The target was a DUF6894 domain-containing protein from Aureimonas, and the binder was a nanobody, a single-domain antibody fragment.

Target sequence: MMRFFFDIRDKETLIRDPDGSEFPNLRTACQDATLAARELMAEALLRGKPLGGRAFEIRDANGTLLCTLPFNEAIPIG

Starting nanobody sequence: QVQLQESGGGLVQPGGSLRLSCAASGTDFGLAIFGWYRQAPGKERELVASIFVLRRERYAESVEGRFTISRDNVKNTLYLQMNSLKPEDTAMYYCRDKYSGSWGQGTQVTVSS

Structure prediction before any mutation:
Amino acid sequence: MMRFFFDIRDKETLIRDPDGSEFPNLRTACQDATLAARELMAEALLRGKPLGGRAFEIRDANGTLLCTLPFNEAIPIG
Amino acid sequence: QVQLQESGGGLVQPGGSLRLSCAASGTDFGLAIFGWYRQAPGKERELVASIFVLRRERYAESVEGRFTISRDNVKNTLYLQMNSLKPEDTAMYYCRDKYSGSWGQGTQVTVSS
Repeated sequence: MMRFFFDIRDKETLIRDPDGSEFPNLRTACQDATLAARELMAEALLRGKPLGGRAFEIRDANGTLLCTLPFNEAIPIG
Repeated sequence: QVQLQESGGGLVQPGGSLRLSCAASGTDFGLAIFGWYRQAPGKERELVASIFVLRRERYAESVEGRFTISRDNVKNTLYLQMNSLKPEDTAMYYCRDKYSGSWGQGTQVTVSS
């Protein structure tokens, strides 16, 4: 189990994940990030809020960027 | 300016139950990701449970099966139902808007005979 931090990038602002979450590997962490991004986008859509250009920036405990997942890329479009 | 206010703490016997509430204002509650944290004397705050926008609840191993996090988007209120309480659950409990970083003032839970 490794700890991954799901920081949120919004333009130039980076909002750090204060806790992190444990996953067996990066692939599993990125899969969870995809589901989390879908949840955030779905609720924003239902509430009529701007979807924006946010992304998860997944980091390890040392602060090393391992993966970037733009929220709009989590949405399955045809 | 996110404001969070916890309530519902108290003294309870082992095996008992409590329901904590966290009233939130100054945030778009339905889009926020919340967590309940606790801090026992002499220890660091620890994440107890978190809840994503729609449904994804996560629990610390020490409370899984006993605690339930939930949210009411009409009342803008976060809940923590605590069942089968143990003396080890004694702590100050805080809610947090995870990505805004805002904390409540806390509510004390004491589990004792």

Residues were numbered sequentially along each chain as shown. All structures, contacts and effects on binding reported here were computed by a structure prediction model; none was measured in a laboratory.

The first mutant combined Val53Leu in CDR2 with Tyr99Val in CDR3. In the parent sequence, Val53 rested against Leu40 and Glu43 of a target helix. The side chain of Tyr99 hydrogen-bonded to the backbone of target Phe6 and lay against Ile8, Ile15 and Asp17. Against the target, Val53Leu with Tyr99Val made for a worse binder, according to the prediction. The model did not settle on a docked arrangement, so no new contacts could be read. Valine has neither the aromatic ring nor the hydroxyl of tyrosine, which may explain the loss, although Val53Leu could have contributed.

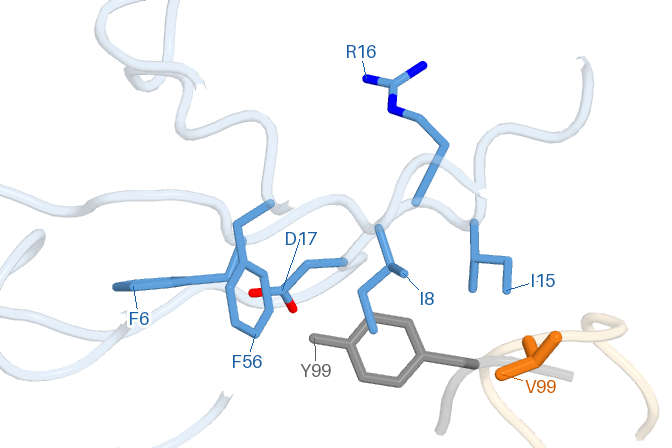
Close-up of Tyr99Val, with the old side chain in gray, the new one in orange and target residues, including Phe6, Ile8, Ile15 and Asp17, in blue. Throughout, dashed lines are the polar contacts of just the one model drawn; the description keeps to bonds found in a majority of the models.

The next mutant carried two CDR3 replacements, Lys98Tyr and Tyr99Asn. Lys98 had formed salt bridges with target Asp17 and Asp19 and also touched Pro18, while Tyr99 held the position described above. Flagging Lys98Tyr with Tyr99Asn — probably looser than the parent sequence. Again the predicted complex was too uncertain to assign contacts. Tyrosine carries no positive charge to pair with the two aspartates, a plausible cause, but the two replacements were not separated.

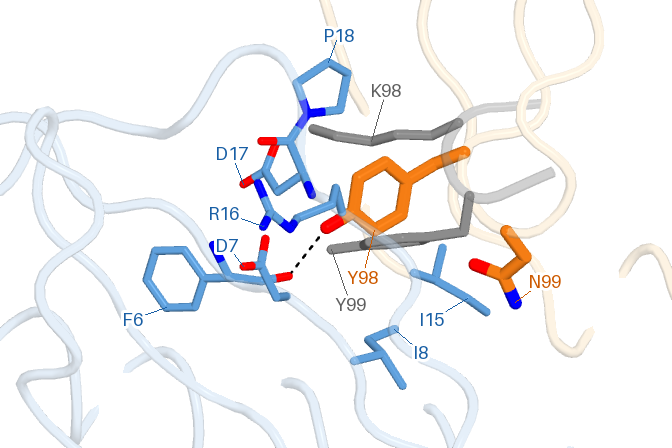
Close-up of Lys98Tyr and Tyr99Asn with target residues including Phe6, Ile15, Asp17 and Pro18.

Arg56Val in CDR2 was then paired with Arg96Met in CDR3. Arg56 had made salt bridges with target Asp32 and Glu39 and lay along Leu35, whereas Arg96 had only touched Pro18. With both replacements, the binder likely ranked below the parent sequence. The placement of the mutant was unreliable, and neither new side chain could be given a contact. The likelier cause was the loss of charge at position 56, since valine cannot pair with acidic residues; the share due to Arg96Met remained unknown.

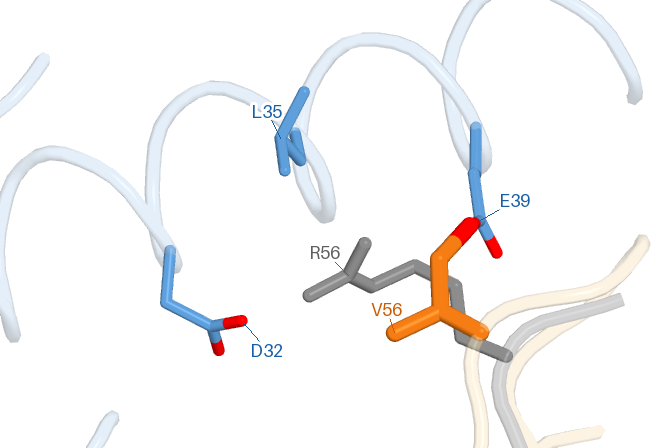
Close-up of Arg56Val with target residues Asp32, Leu35 and Glu39.

Gly30Ala in CDR1 was tested together with Leu54Gly in CDR2. Gly30 had made only marginal contact with target Glu43 and Arg47, and Leu54 had leaned on Glu39. With Gly30Ala and Leu54Gly applied, binding to the target was presumably enhanced. Ala30 now sat firmly against Glu43 and Arg47, while Gly54 hardly met Glu39 and Lys98 lost its salt bridge with Asp17. The added methyl group at position 30 may have filled space beside the helix, but the pair was judged only as a unit. Both replacements were carried into the parent sequence.

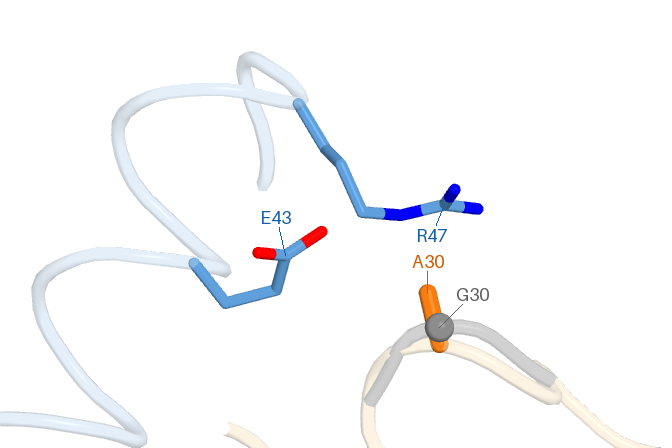
Close-up of Gly30Ala with target residues Glu43 and Arg47.

Tyr99Leu was tested alone. In the new parent, Tyr99 still hydrogen-bonded through its side chain to the backbone of Phe6 and contacted Ile8, Ile15, Arg16 and Asp17 of the target. Variant Tyr99Leu -> predicted affinity loss. No dependable complex was obtained. Leucine is nonpolar and of fair size, yet it offers neither a ring nor a hydrogen-bonding group. As the only change, it tied this predicted loss directly to position 99.

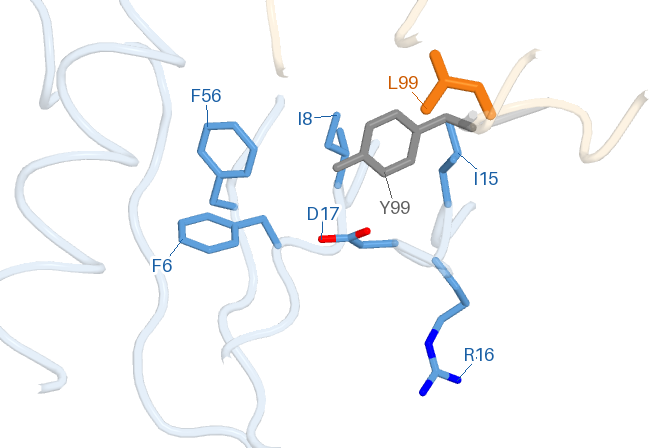
Close-up of Tyr99Leu with target residues including Phe6, Ile8, Ile15, Arg16 and Asp17.

Leu31Lys in CDR1 was combined with Tyr99Phe in CDR3. Leu31 had nestled among target residues Glu43, Ala44, Arg47 and Lys49, and Tyr99 was placed as before. Carrying Leu31Lys and Tyr99Phe, the binder was probably far weaker than the parent sequence. The model gave no trustworthy contacts for either new residue. A lysine at position 31 would bring positive charge close to Arg47 and Lys49, which may have been unfavorable; phenylalanine also lacks the tyrosine hydroxyl, so the blame could not be divided.

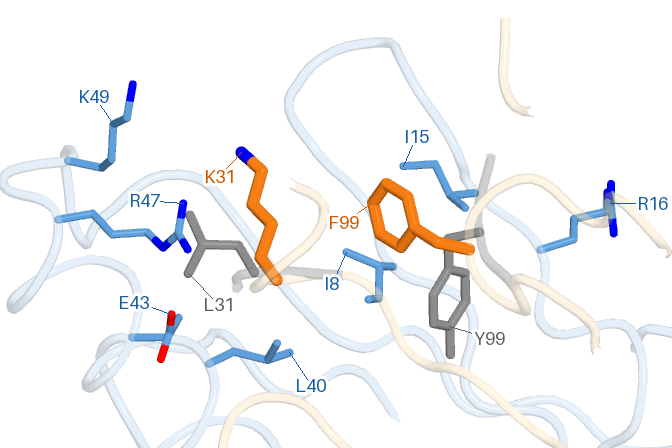
Close-up of Tyr99Phe and Leu31Lys with target residues including Ile8, Ile15, Glu43, Arg47 and Lys49.

Phe52Ser, in CDR2, was a single replacement. Phe52 had lain over target Ala36, Glu39 and Leu40 on the helix. Against the target, Phe52Ser made for a better binder, as predicted. Ser52 formed a hydrogen bond with Glu39, and Lys98 exchanged its salt bridge with Asp19 for one with Asp17. A polar side chain probably suited the neighborhood of the charged Glu39 better than a purely hydrophobic ring. Ser52 entered the parent sequence.

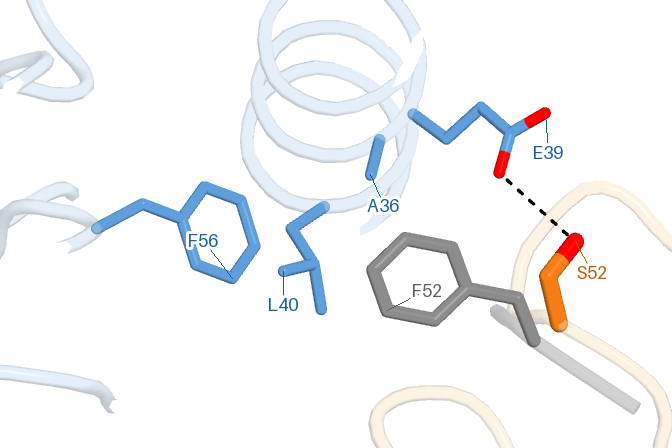
Close-up of Phe52Ser with target residues Ala36, Glu39, Leu40 and Phe56.

Ser52Tyr was then made at the same position, again alone, replacing the serine that hydrogen-bonded to target Glu39. Flagging Ser52Tyr — probably far looser than the parent sequence. Tyr52 lost the bond to Glu39 and merely grazed Phe6, although Lys98 regained its salt bridge with Asp19. The much larger side chain apparently found no good site on the target in this background.

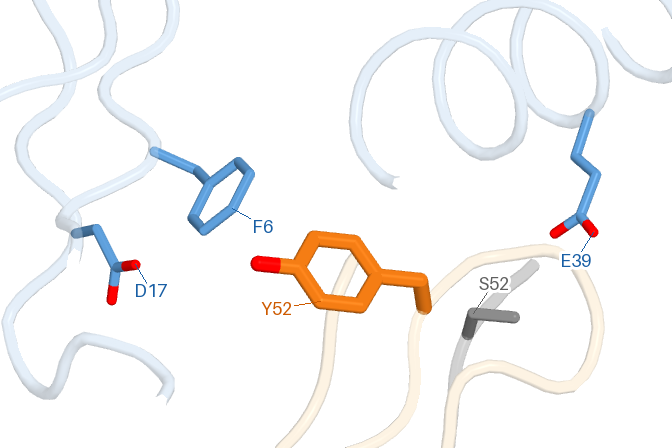
Close-up of Ser52Tyr with target residues Phe6, Asp17 and Glu39.

Ala30Asn in CDR1 and Gly54Lys in CDR2 were introduced together. Ala30 had rested on target Glu43 and Arg47, and Gly54 had hydrogen-bonded to Glu39 through its own backbone. With Ala30Asn and Gly54Lys, the binder likely ranked far below the parent sequence. Yet Asn30 kept both contacts of the alanine, and Lys54 reached Glu39 and formed a salt bridge with Glu43. The contacts therefore did not account for the predicted drop, beyond the loss of the backbone hydrogen bond at position 54.

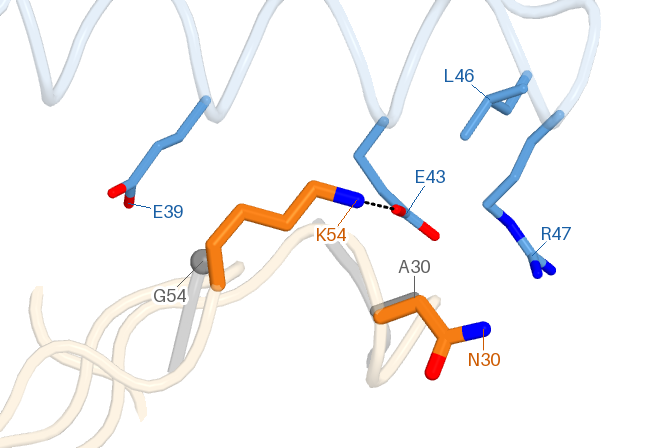
Close-up of Ala30Asn and Gly54Lys with target residues Glu39, Glu43, Leu46 and Arg47.

Ser52Tyr was tried again, this time with Gly101Thr in CDR3. Ser52 had its hydrogen bond to target Glu39, and Gly101 had no lasting contact with the target. With Ser52Tyr and Gly101Thr applied, binding to the target was presumably enhanced. Tyr52 now hydrogen-bonded to Asp32 and lay against Ala36. Lys98 added a salt bridge with Asp19 but left Pro18. Because Ser52Tyr alone had been predicted far worse in the same parent, Gly101Thr evidently made the difference within the model. Thr101 itself touched nothing on the target, so the contacts did not show how. Both replacements were kept.

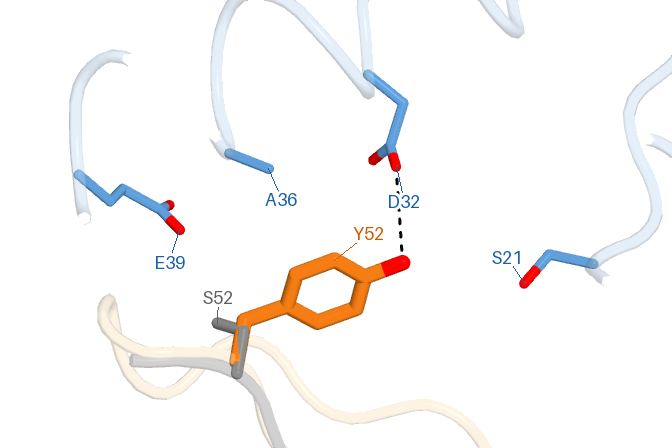
Close-up of Ser52Tyr with target residues Ser21, Asp32, Ala36 and Glu39.

Arg96Tyr and Tyr99Trp were both in CDR3. Arg96 had by now only a faint contact with target Pro18, while Tyr99 retained its hydrogen bond to the Phe6 backbone and its contacts with Ile8, Ile15 and Asp17. Variant Arg96Tyr, Tyr99Trp -> predicted affinity loss, and a large one. No reliable docking was returned. Tryptophan preserves aromaticity but is bulkier than tyrosine and lacks its hydroxyl, which may have mattered more than the change at the lightly engaged position 96.

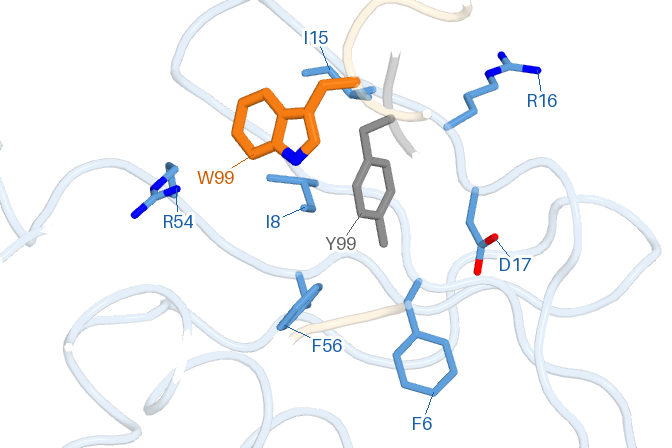
Close-up of Tyr99Trp with target residues including Phe6, Ile8, Ile15 and Asp17.

Two neighboring CDR2 residues were changed in Tyr52Thr and Val53Pro. Tyr52 had hydrogen-bonded to target Asp32 and touched Ala36; Val53 had contacted Glu39, Leu40 and Glu43. Carrying Tyr52Thr and Val53Pro, the binder was probably weaker than the parent sequence. Thr52 turned to Glu39, with a hydrogen bond and close contact, but Pro53 kept only Leu40. Leu31 gained Arg47, and Gly54 lost its backbone hydrogen bond to Glu39. Proline restricts the backbone and may have disturbed the loop, though the effect of Tyr52Thr was not isolated.

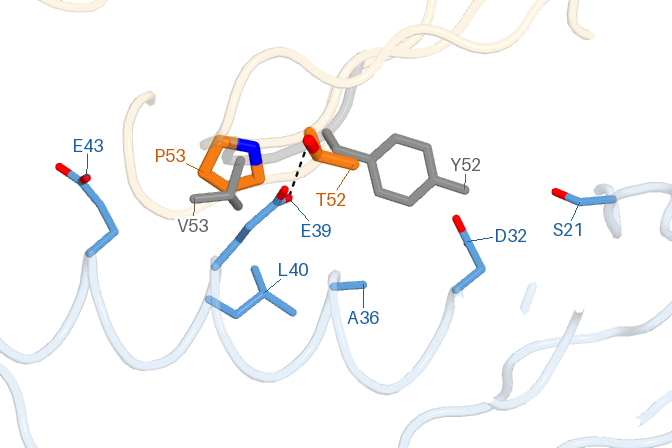
Close-up of Val53Pro and Tyr52Thr with target residues including Asp32, Ala36, Glu39, Leu40 and Glu43.

Leu31Met in CDR1 was joined to Val53Arg in CDR2. Leu31 had contacted target Glu43, Ala44 and Lys49, and Val53 had met Glu39, Leu40 and Glu43. Against the target, Leu31Met with Val53Arg made for a far worse binder in the prediction. The mutant complex was not resolved well enough to list contacts. A long, charged arginine may have fitted poorly where a small nonpolar residue had met Leu40, even with glutamates nearby; the contribution of methionine was unknown.

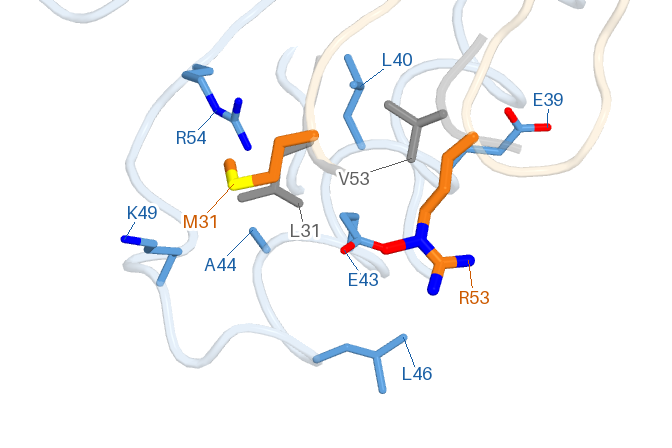
Close-up of Leu31Met and Val53Arg with target residues including Glu39, Leu40, Glu43, Ala44 and Lys49.

Leu31Ile was next paired with Tyr52Ala. Leu31 occupied the same site beside Glu43, Ala44 and Lys49 of the target, and Tyr52 had its hydrogen bond to Asp32 and its contact with Ala36. Flagging Leu31Ile with Tyr52Ala — probably much looser than the parent sequence. The model offered no firm placement. Alanine at position 52 removes both the ring and the hydroxyl, a likely source of loss, but the isoleucine could also have been at fault.

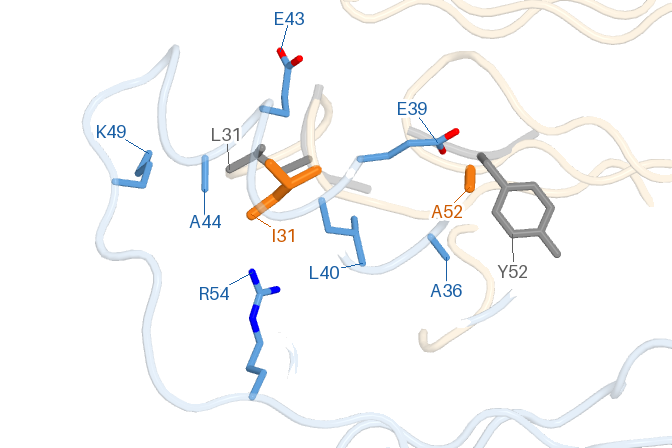
Close-up of Leu31Ile and Tyr52Ala with target residues including Ala36, Glu39, Glu43, Ala44 and Lys49.

Gly54Arg in CDR2 accompanied Tyr99His in CDR3. Gly54 had contributed a backbone hydrogen bond to target Glu39, and Tyr99 its usual contacts with Phe6, Ile8, Ile15 and Asp17. With Gly54Arg and Tyr99His, the binder likely ranked far below the parent sequence. Contacts could not be assigned with any assurance. Histidine is smaller and more polar than tyrosine and may have suited the nonpolar isoleucines poorly; what the arginine did was unclear.

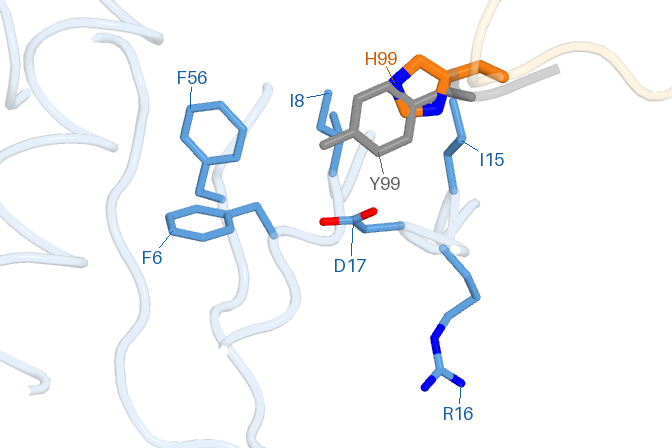
Close-up of Tyr99His with target residues including Phe6, Ile8, Ile15 and Asp17.

Tyr52Ile and Tyr99Phe altered two tyrosines at once. The first had hydrogen-bonded to target Asp32 and lain on Ala36; the second had bonded to the Phe6 backbone and contacted Ile8, Ile15 and Asp17. With Tyr52Ile and Tyr99Phe applied, binding to the target was presumably much reduced. No stable arrangement emerged from the model. Both replacements remove a hydroxyl group, so the loss of two side-chain hydrogen bonds is a reasonable explanation.

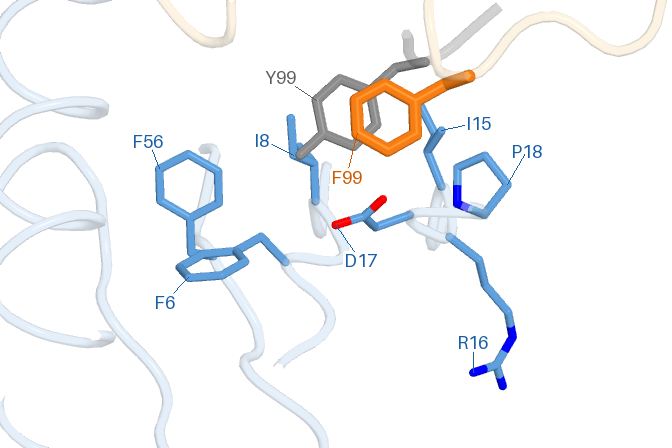
Close-up of Tyr99Phe with target residues including Phe6, Ile8, Ile15 and Asp17.

Gly54Lys returned in a new pairing, with Arg55Gly beside it in CDR2. Gly54 had its backbone hydrogen bond to target Glu39, and Arg55 had no steady contact with the target. Variant Gly54Lys, Arg55Gly -> predicted affinity gain. Lys54 contacted Glu39 and Glu43 and formed a salt bridge with the latter, while Ala30 gave up Glu43 and Val53 gave up Glu39. Opposite charges probably favored lysine here, but the earlier failure of Gly54Lys with Ala30Asn showed that this salt bridge was not sufficient. Gly55 made no contact, and its share was not isolated. Both replacements joined the parent sequence.

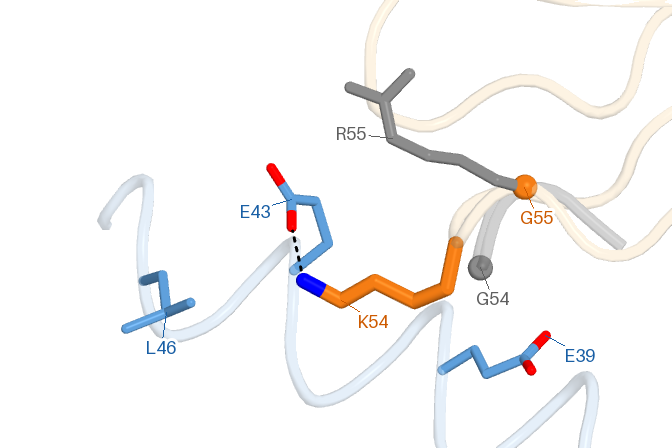
Close-up of Gly54Lys and Arg55Gly with target residues Glu39, Glu43 and Leu46.

Ala30Trp in CDR1 was combined with Arg58Asn in CDR2. Ala30 had rested on target Arg47; the side chain of Arg58 had hydrogen-bonded to the backbone of Glu22, and the residue also touched Phe23. Carrying Ala30Trp and Arg58Asn, the binder was probably far weaker than the parent sequence. The predicted complex was again indistinct. Tryptophan is very much larger than alanine and may not have fitted beside the helix, while asparagine is shorter than arginine; the two effects could not be told apart.

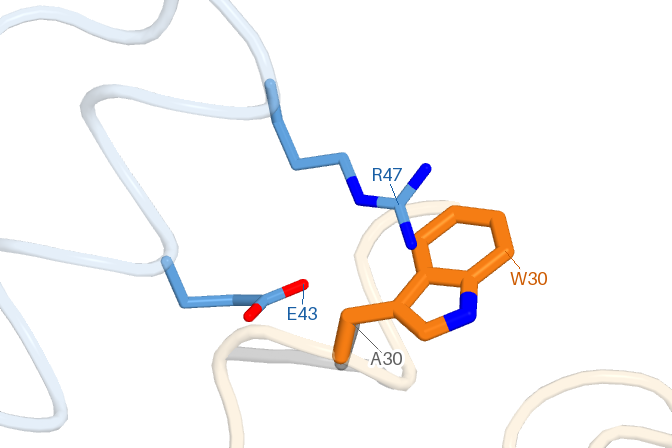
Close-up of Ala30Trp with target residues Glu43 and Arg47.

The best design was therefore the parent sequence that entered this last comparison, carrying Gly30Ala, Phe52Tyr, Leu54Lys, Arg55Gly and Gly101Thr relative to the start. It was predicted to bind far better than the starting nanobody.

Final nanobody sequence: QVQLQESGGGLVQPGGSLRLSCAASGTDFALAIFGWYRQAPGKERELVASIYVKGRERYAESVEGRFTISRDNVKNTLYLQMNSLKPEDTAMYYCRDKYSTSWGQGTQVTVSS

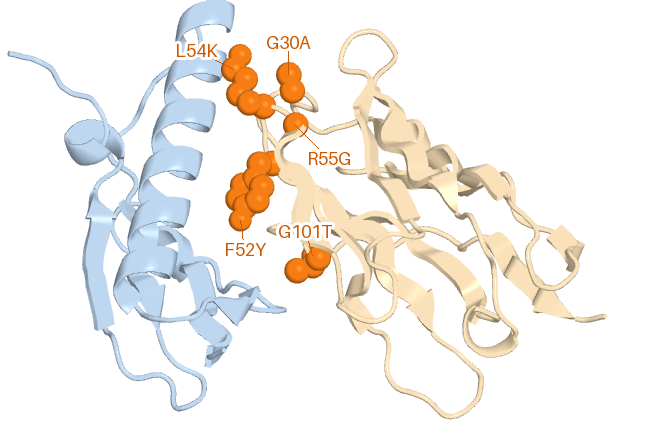
The whole final complex, with the target in pale blue, the binder in pale orange and the side chains that differ from the start as orange spheres.

Taken together, the predictions favored a binder that matches an acidic helix face interspersed with small nonpolar patches, and a neighboring loop bearing Asp17 and Asp19. Tyr99 was the most consistent requirement: every substitute tried was predicted worse, leucine even on its own, which favors a side chain with both a ring and a hydroxyl. Lys98 and Arg56 supplied positive charge to the acidic residues, and their uncharged substitutes fared worse, though only in combined mutants. Position 54 favored lysine beside Glu39 and Glu43, but only in the pairing with Arg55Gly. Position 52 favored tyrosine once Thr101 was present; without it, serine was preferred. Small nonpolar residues were favored at positions 30 and 53, and leucine at 31, again with the doubt that comes from paired changes. The predictions advised against removing the Tyr99 hydroxyl, giving up positive charge facing the aspartates and glutamates, or placing bulk at position 30. They also advised against judging a replacement by its contacts alone, since Ser52Tyr and Gly54Lys each changed in predicted value with their accompanying changes and background.